Side chain changes in a nanobody against a DUF924 protein

The target is a DUF924 domain-containing protein from Alphaproteobacteria: MSDVIERVLGFWFLPPEKTDADAAREIWFTSDPEFDCEVAERFMADYKKARRCRYDDLGQTAIGSVVLVIMLDQFPRNLFRGSAQAFATDARAREVADRALANGFDRELGTWQRMFLYLPFEHSEGFADQERSVALFTELGHAETLKYAISHRDIIQQFGRFPTRNAALGRINTAEERKFLKDFSEF

The starting nanobody, numbered sequentially rather than by an antibody scheme: QVQLQESGGGLVQPGSSLRLSCAASGFTFSDYNMHWVRQAPGKGPEWVSSILSIFGAKNYATSVKGRFSISRDNPSKTLYLQMNSLRPEDSAVYYCAAGIFDPAFEGHLRLDYRGQGTQVTVSS

Modelled complex:
Amino acid sequence: MSDVIERVLGFWFLPPEKTDADAAREIWFTSDPEFDCEVAERFMADYKKARRCRYDDLGQTAIGSVVLVIMLDQFPRNLFRGSAQAFATDARAREVADRALANGFDRELGTWQRMFLYLPFEHSEGFADQERSVALFTELGHAETLKYAISHRDIIQQFGRFPTRNAALGRINTAEERKFLKDFSEF
Amino acid sequence: QVQLQESGGGLVQPGSSLRLSCAASGFTFSDYNMHWVRQAPGKGPEWVSSILSIFGAKNYATSVKGRFSISRDNPSKTLYLQMNSLRPEDSAVYYCAAGIFDPAFEGHLRLDYRGQGTQVTVSS
């Protein structure tokens, strides 16, 4: 077992003796500056290695693929909030997930590991990826996460992109996106 | 007709506790993310806390973390805010708010509906 696999799994999922192994971790769905700092302290160097393709061999196993996807899809969102860098490795995360699915690796994984393997498609601004995301989350069989996948697909169906990313990416809002964004607040 | 009705505010001394409630109707409560937002006189609105439809995941402003606790009861369509160790700077009108889309991974809030508010005053 690779050292980085053990460190990421132990951090992201917690050991079974410390939490219910079947329970979702609340922190996955929150914005917490203290958690973001902990991700940076523990894993900034590992993210830089993953970005430079130094961890690509992790994609040879089911659990290694999940770890690599977490590093490429999730960690940048903790490390680079409000910046274009938060999305910089999303395409690479989709490539890892695509290969893992082609190899049938999701069949070896638990519910939450499968969720994280599927999230790169939910995070894509490509409509075909959004349709794939909805299909995968339907197969996962967890109603609440499927609602999220459908909501993301509907936004891409309407706008072709996530208007909430426009500021971070330096993109100019359309008139319809401005209407949509009036109901949002950044706190 | 969507309605959000806050209650439980009042005048209290520093260090006291209060529990706010928000009764909701006119929408599928369990599908909505729920929020508390507060506004002090002469200031803009300040987000306080959120509880998501997904897993009941909770988030708090740094100024209230460790003192306030958000919860929801989907069968009774009620949102709560337990406020402990109250300080004079917590004095504000507290609004209950609801939003269907969840930007939790993106750090954004959608506020589709808002109540009329309940006054909390903490004075020494």

All structures and binding effects described here are computed, not measured.

Q: Is A57->F + F101->Q + G107->Y harmful or helpful? In the starting binder, our first reference, A57 (CDR2) rests on target E26. In CDR3, F101 meets target S151 and G107 has no lasting contact.

A: Harmful, by prediction. The mutant cannot be placed reliably on the target, so no contacts explain the loss.

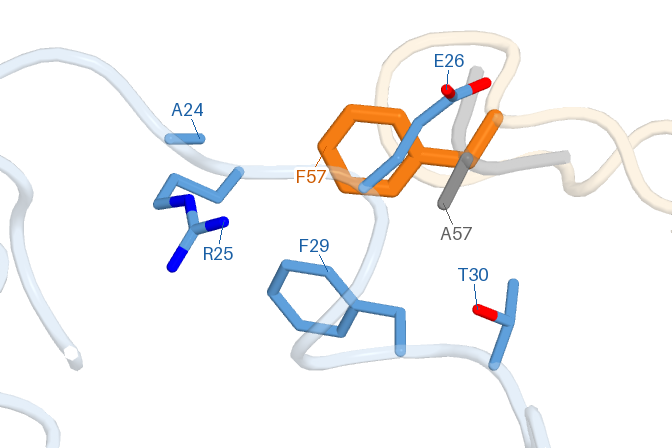
Binder A57->F near target E26 and F29, with the old side chain gray, the new one orange and target residues blue. Throughout, dashed lines are the polar contacts of just the one model drawn; the text goes by what most predictions agree on, which may be fewer bonds.

Q: Does I54->F + H108->P lose or gain computed affinity? Binder I54 (CDR2) sits against target F29, E144 and Y148, while H108 (CDR3) touches target T164 and F184 and hydrogen-bonds to the T164 backbone.

A: It loses predicted affinity, and its position becomes uncertain. Phenylalanine may crowd the site, or proline may distort the loop.

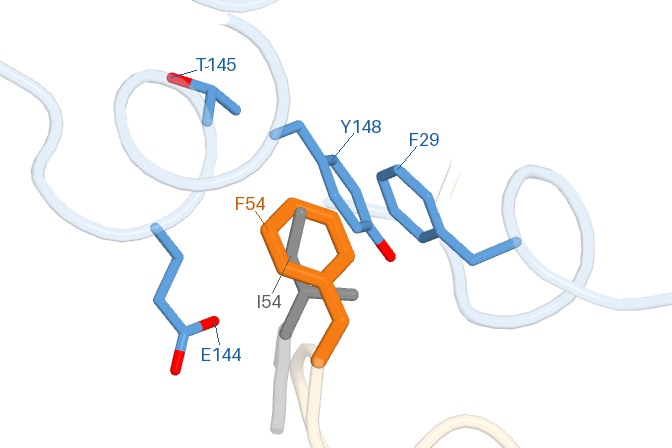
Binder I54->F near target F29, E144 and Y148.

Q: Would F101->S + R110->K be expected to hold the target more firmly? In the binder's CDR3, F101 meets target S151, and R110 lies against target D183 and F184.

A: No, about as firmly by prediction. S101 grazes target Y148, K110 keeps target F184, and binder D102 gains a hydrogen bond to target H152, perhaps offsetting the lost packing. The reference stays.

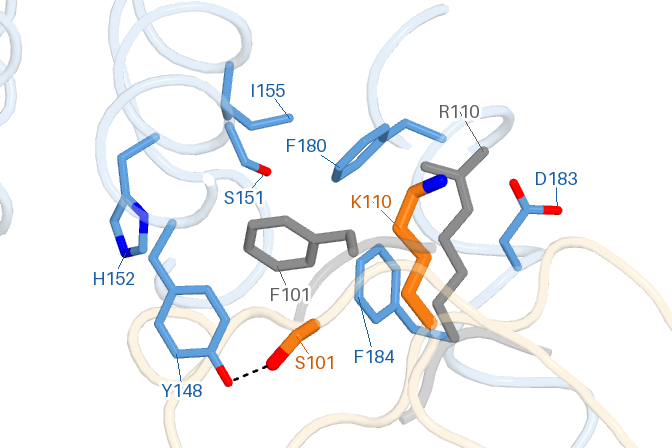
Binder F101->S + R110->K with target Y148, S151, D183 and F184.

Q: Is there any modelled binding benefit from F55->S + F105->V? Binder F55 (CDR2) touches target A24, F29, W112 and H142, with a backbone hydrogen bond to E144. Binder F105 (CDR3) also leans on target F29.

A: None, it is a large predicted liability. No dependable complex emerges, possibly because two rings are stripped from around target F29 at once.

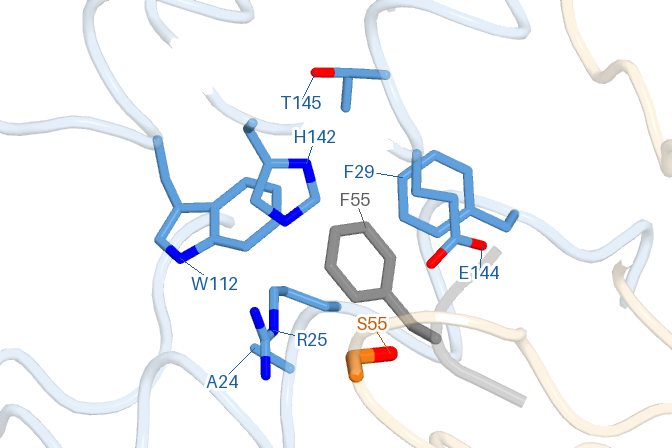
Binder F55->S near target A24, F29, W112 and H142.

Q: Where does F105->N land relative to the reference? It replaces only the binder's CDR3 ring that leans on target F29.

A: Above it in predicted binding, so it becomes the reference. N105 hydrogen-bonds to target Q74, N78 and R81 and touches R77, while binder N33 gains a hydrogen bond to target Y148. An amide both donates and accepts hydrogen bonds, which probably suits these polar neighbors better than a phenyl ring.

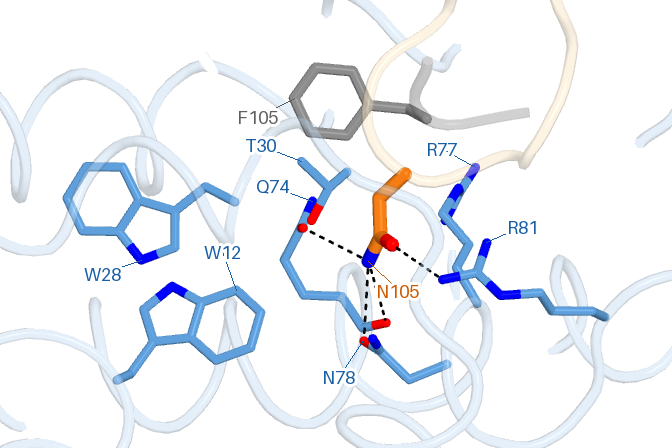
Binder F105->N near target Q74, R77, N78 and R81.

Q: Would swapping the reference for D31->Q improve it? Binder D31 (CDR1) forms a salt bridge with target K147.

A: No, a predicted setback. Q31 still touches the lysine but has no charge to pair with it, the likely cause. Binder N105 also loses its hydrogen bond to target N78.

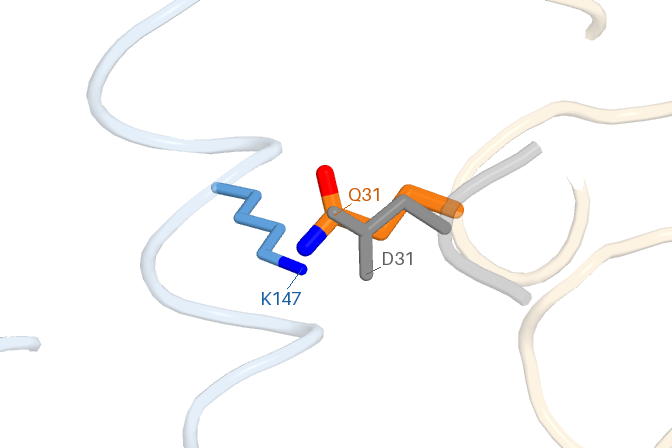
Binder D31->Q beside target K147.

Q: Does F55->Y + D112->S help or harm? Binder F55 now touches target R25, F29, W112 and H142, and D112 (CDR3) sits near the similarly negative target D183.

A: It harms predicted binding badly, leaving no trustworthy placement. Removing a charge repulsion ought to help, so tyrosine's extra hydroxyl is a suspect, though neither change is tested alone.

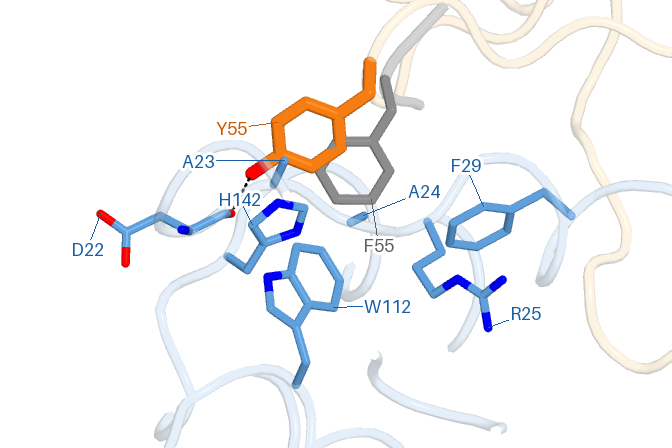
Binder F55->Y near target R25, F29, W112 and H142.

Q: Does computed affinity rise or fall with N59->H + H108->S + D112->H? Binder N59 (CDR2) touches target T30 and hydrogen-bonds to the S31 backbone. Binder H108 now meets target T164 and E186, and D112 remains near target D183.

A: Predicted affinity falls. H59 keeps the hydrogen bond, S108 retains only target T164, and H112 has no stable partner. Thinner packing at 108 may contribute.

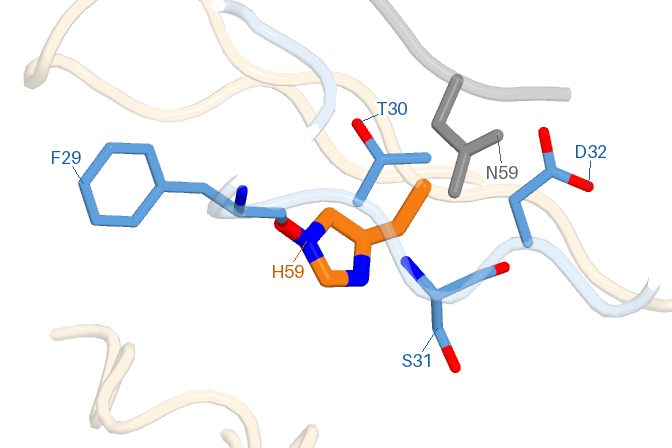
Binder N59->H near target T30 and S31.

Q: Would F55->L + A104->F + H108->L give a firmer modelled grip? Binder F55 lies on the patch around target F29 and W112, A104 (CDR3) only brushes target R77, H123 and H152, and H108 meets target T164 and E186.

A: Yes, far firmer by prediction, and all three changes enter the reference. The binder shifts on the target. F104 nestles against target F29, L119 and Y148, its backbone hydrogen-bonding to H123 and H152. L55 touches target A24 and F29, and L108 touches target T164 and F180. Filling hydrophobic space that alanine left empty is a plausible reason, but the credit belongs to the set.

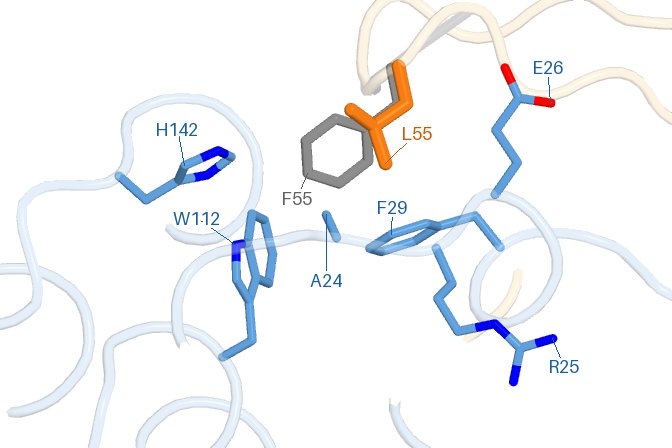
Binder F55->L near target A24, F29 and W112.

Q: Any benefit from I100->T + E106->W + L111->R? In the binder's CDR3, I100 skims target S151, E106 rests on target F87 and T164, and L111 touches target F187 with a backbone hydrogen bond to D183.

A: None, the predicted cost is heavy. T100 hydrogen-bonds to target S151 and R111 forms a salt bridge with target D183, but W106 moves to target R81 and binder F104 loses target Y148. The new polar contacts apparently cannot repay the disturbed packing.

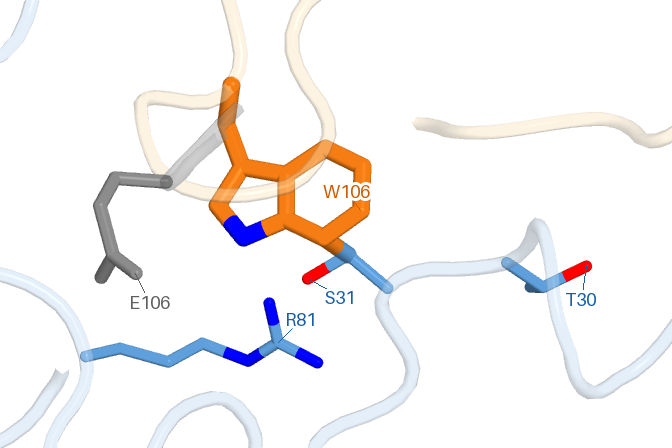
Binder E106->W near target S31 and R81, with the old binder overlaid on the new placement.

Q: Where does N33->D + I100->F rank against the reference? Binder N33 (CDR1) now barely reaches target Y148, and I100 only skims target S151.

A: Higher in predicted binding, and both changes carry forward. F100 spreads across target K147, Y148 and S151, while D33 makes no persistent contact. Binder D102 gains a hydrogen bond to target H152, and R110 a salt bridge with target D183. The ring's greater reach may explain the gain, though an indirect effect of D33 remains possible.

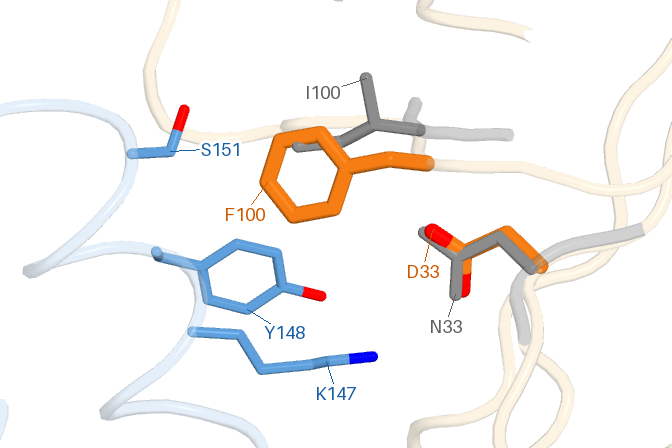
Binder N33->D + I100->F near target K147, Y148 and S151.

Q: Would adopting L109->Y be an improvement? Binder L109 (CDR3) sits against target F184.

A: No, a step back in the model. Y109 trades that contact for a hydrogen bond to the backbone of target L181, and binder F100, D102 and P103 lose packing around target K147 and Y148. Simple hydrophobic contact seems more useful here.

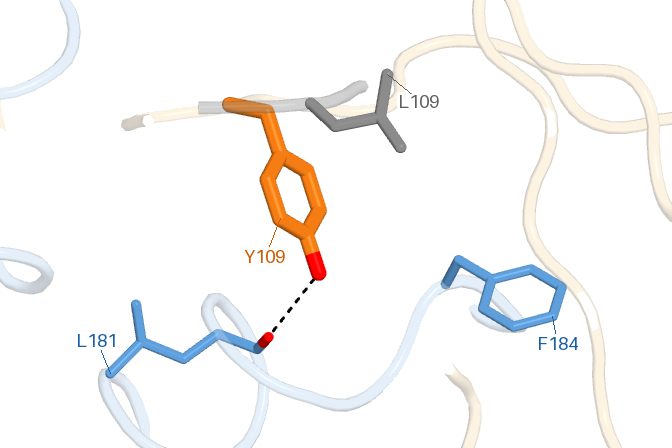
Binder L109->Y near target L181 and F184.

Q: Is G56->P + E106->N helpful or harmful? Binder G56 (CDR2) grazes target E26, and E106 rests on target F87 and T164.

A: Harmful, the prediction says. P56 still only grazes target E26, while N106 hydrogen-bonds to target S31 and touches R81. The binder shifts, and its framework residues V37 and P45 leave target F187. Either a stiffened CDR2 or the lost glutamate contacts could be responsible.

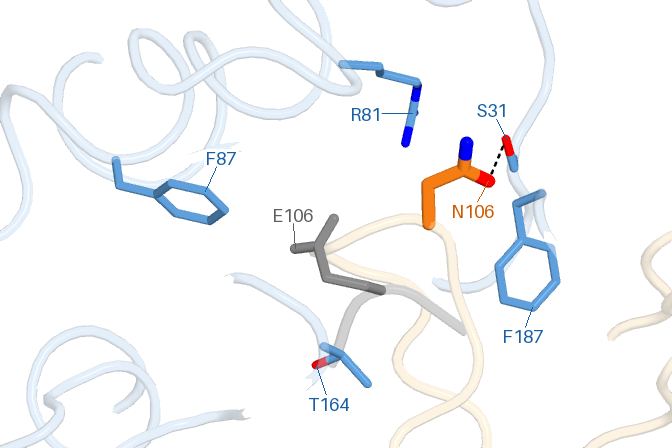
Binder E106->N near target S31, R81, F87 and T164.

Q: Does F100->S + F104->H + L108->D gain or lose modelled affinity? Binder F100 covers target K147, Y148 and S151, F104 sits among target F29, M115, L119 and Y148, and L108 meets target T164 and F180.

A: It loses a great deal of predicted affinity. S100 has no steady partner, H104 touches only target H123, and D108 keeps only target T164. These polar replacements probably cover the target's nonpolar surfaces poorly.

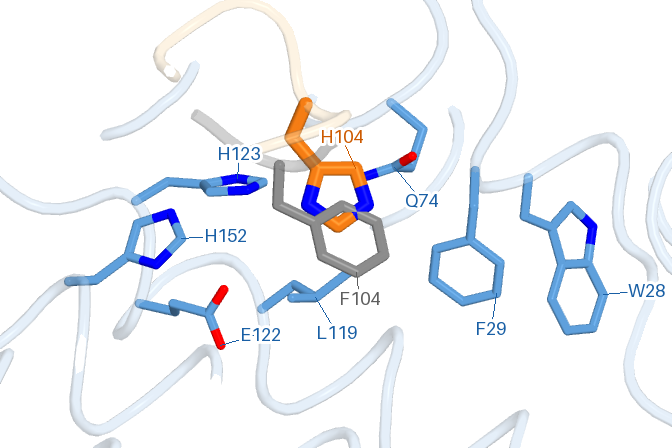
Binder F104->H near target F29, L119 and H123.

Q: Is L55->V + A57->T + R110->K predicted to bind more tightly? Binder L55 touches target A24, R25 and F29, and A57 also meets F29. Binder R110 hydrogen-bonds to the backbone of target F180 and pairs with D183.

A: No, far less tightly by prediction. V55 keeps only target F29, T57 touches target E26 and F29, and K110 rests on target F180 without either polar bond. Lysine was tolerated earlier alongside F101->S, but R110 then had no salt bridge to lose. That loss and valine's shorter reach may both matter.

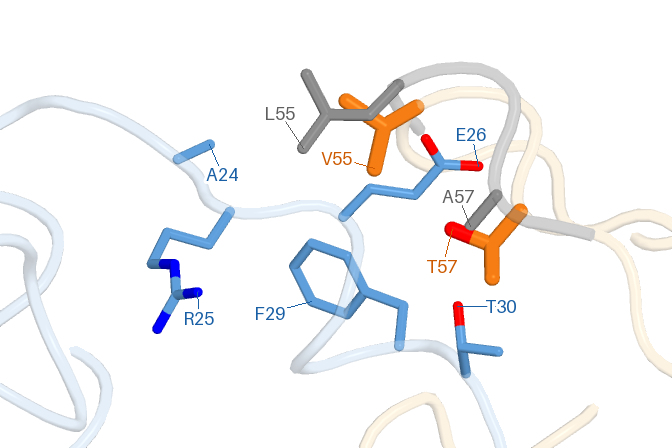
Binder L55->V + A57->T near target A24, R25, E26 and F29.

Q: Does D102->I bring any benefit? Binder D102 (CDR3) touches target Y148 and hydrogen-bonds to H152.

A: None, it is a severe predicted liability. I102 touches target H152, but its side chain cannot hydrogen-bond, and binder P45 and A57 lose contacts elsewhere. Since this change stands alone, it suggests that the histidine wants a polar partner.

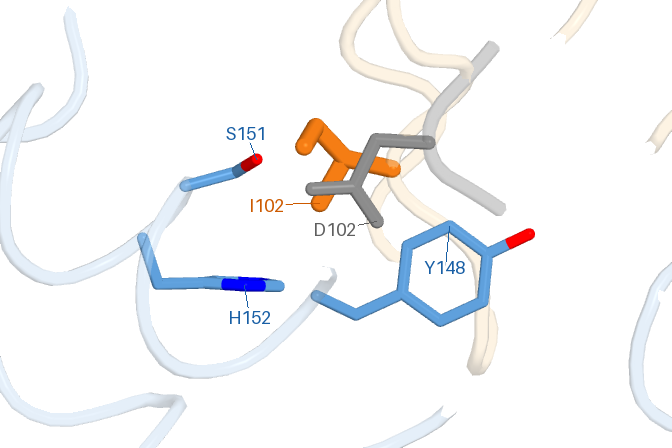
Binder D102->I near target Y148, S151 and H152.

The best design overall is the N33->D + I100->F mutant, which also carries F55->L + A104->F + F105->N + H108->L and is predicted to bind far better than the start: QVQLQESGGGLVQPGSSLRLSCAASGFTFSDYDMHWVRQAPGKGPEWVSSILSILGAKNYATSVKGRFSISRDNPSKTLYLQMNSLRPEDSAVYYCAAGFFDPFNEGLLRLDYRGQGTQVTVSS

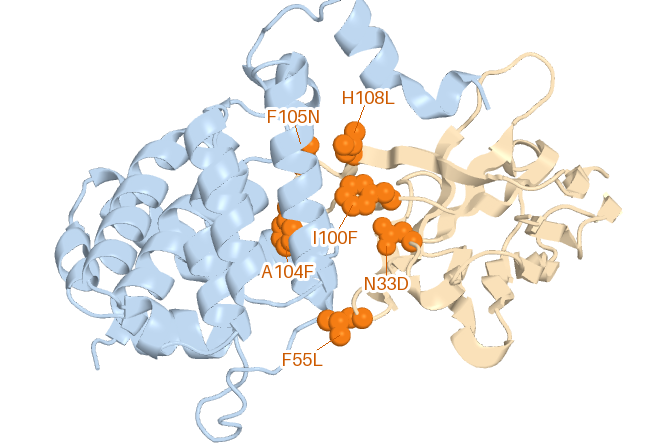
The final complex, with the target pale blue, the binder pale orange and side chains that differ from the start as orange spheres.

Against this target, the predictions favor a CDR3 that combines hydrophobic packing with well-placed polar groups. They favor aromatic rings at binder 100 and 104, around target Y148 and F29, and leucines at 108, 109 and 111, against target F180, F184 and F187. Leucine at binder 55 in CDR2 also covers target F29, while the framework shelters target F187. Apart from L109, these side chain preferences rest on combined changes, as does the case for keeping E106 and R110.

Single changes give the clearest support to asparagine at binder 105, aspartate at 102 and aspartate at 31, though partners can move: N105 ends up beside target H152 and T164, and D31 holds target K147 through a backbone hydrogen bond. The predictions argue against making 102 hydrophobic, neutralizing 31, putting tyrosine at 109, or making 100, 104 and 108 polar together. Mutants with proline at 56 or 108 also fare poorly, and a new hydrogen bond is no assurance of better predicted binding when established packing is lost.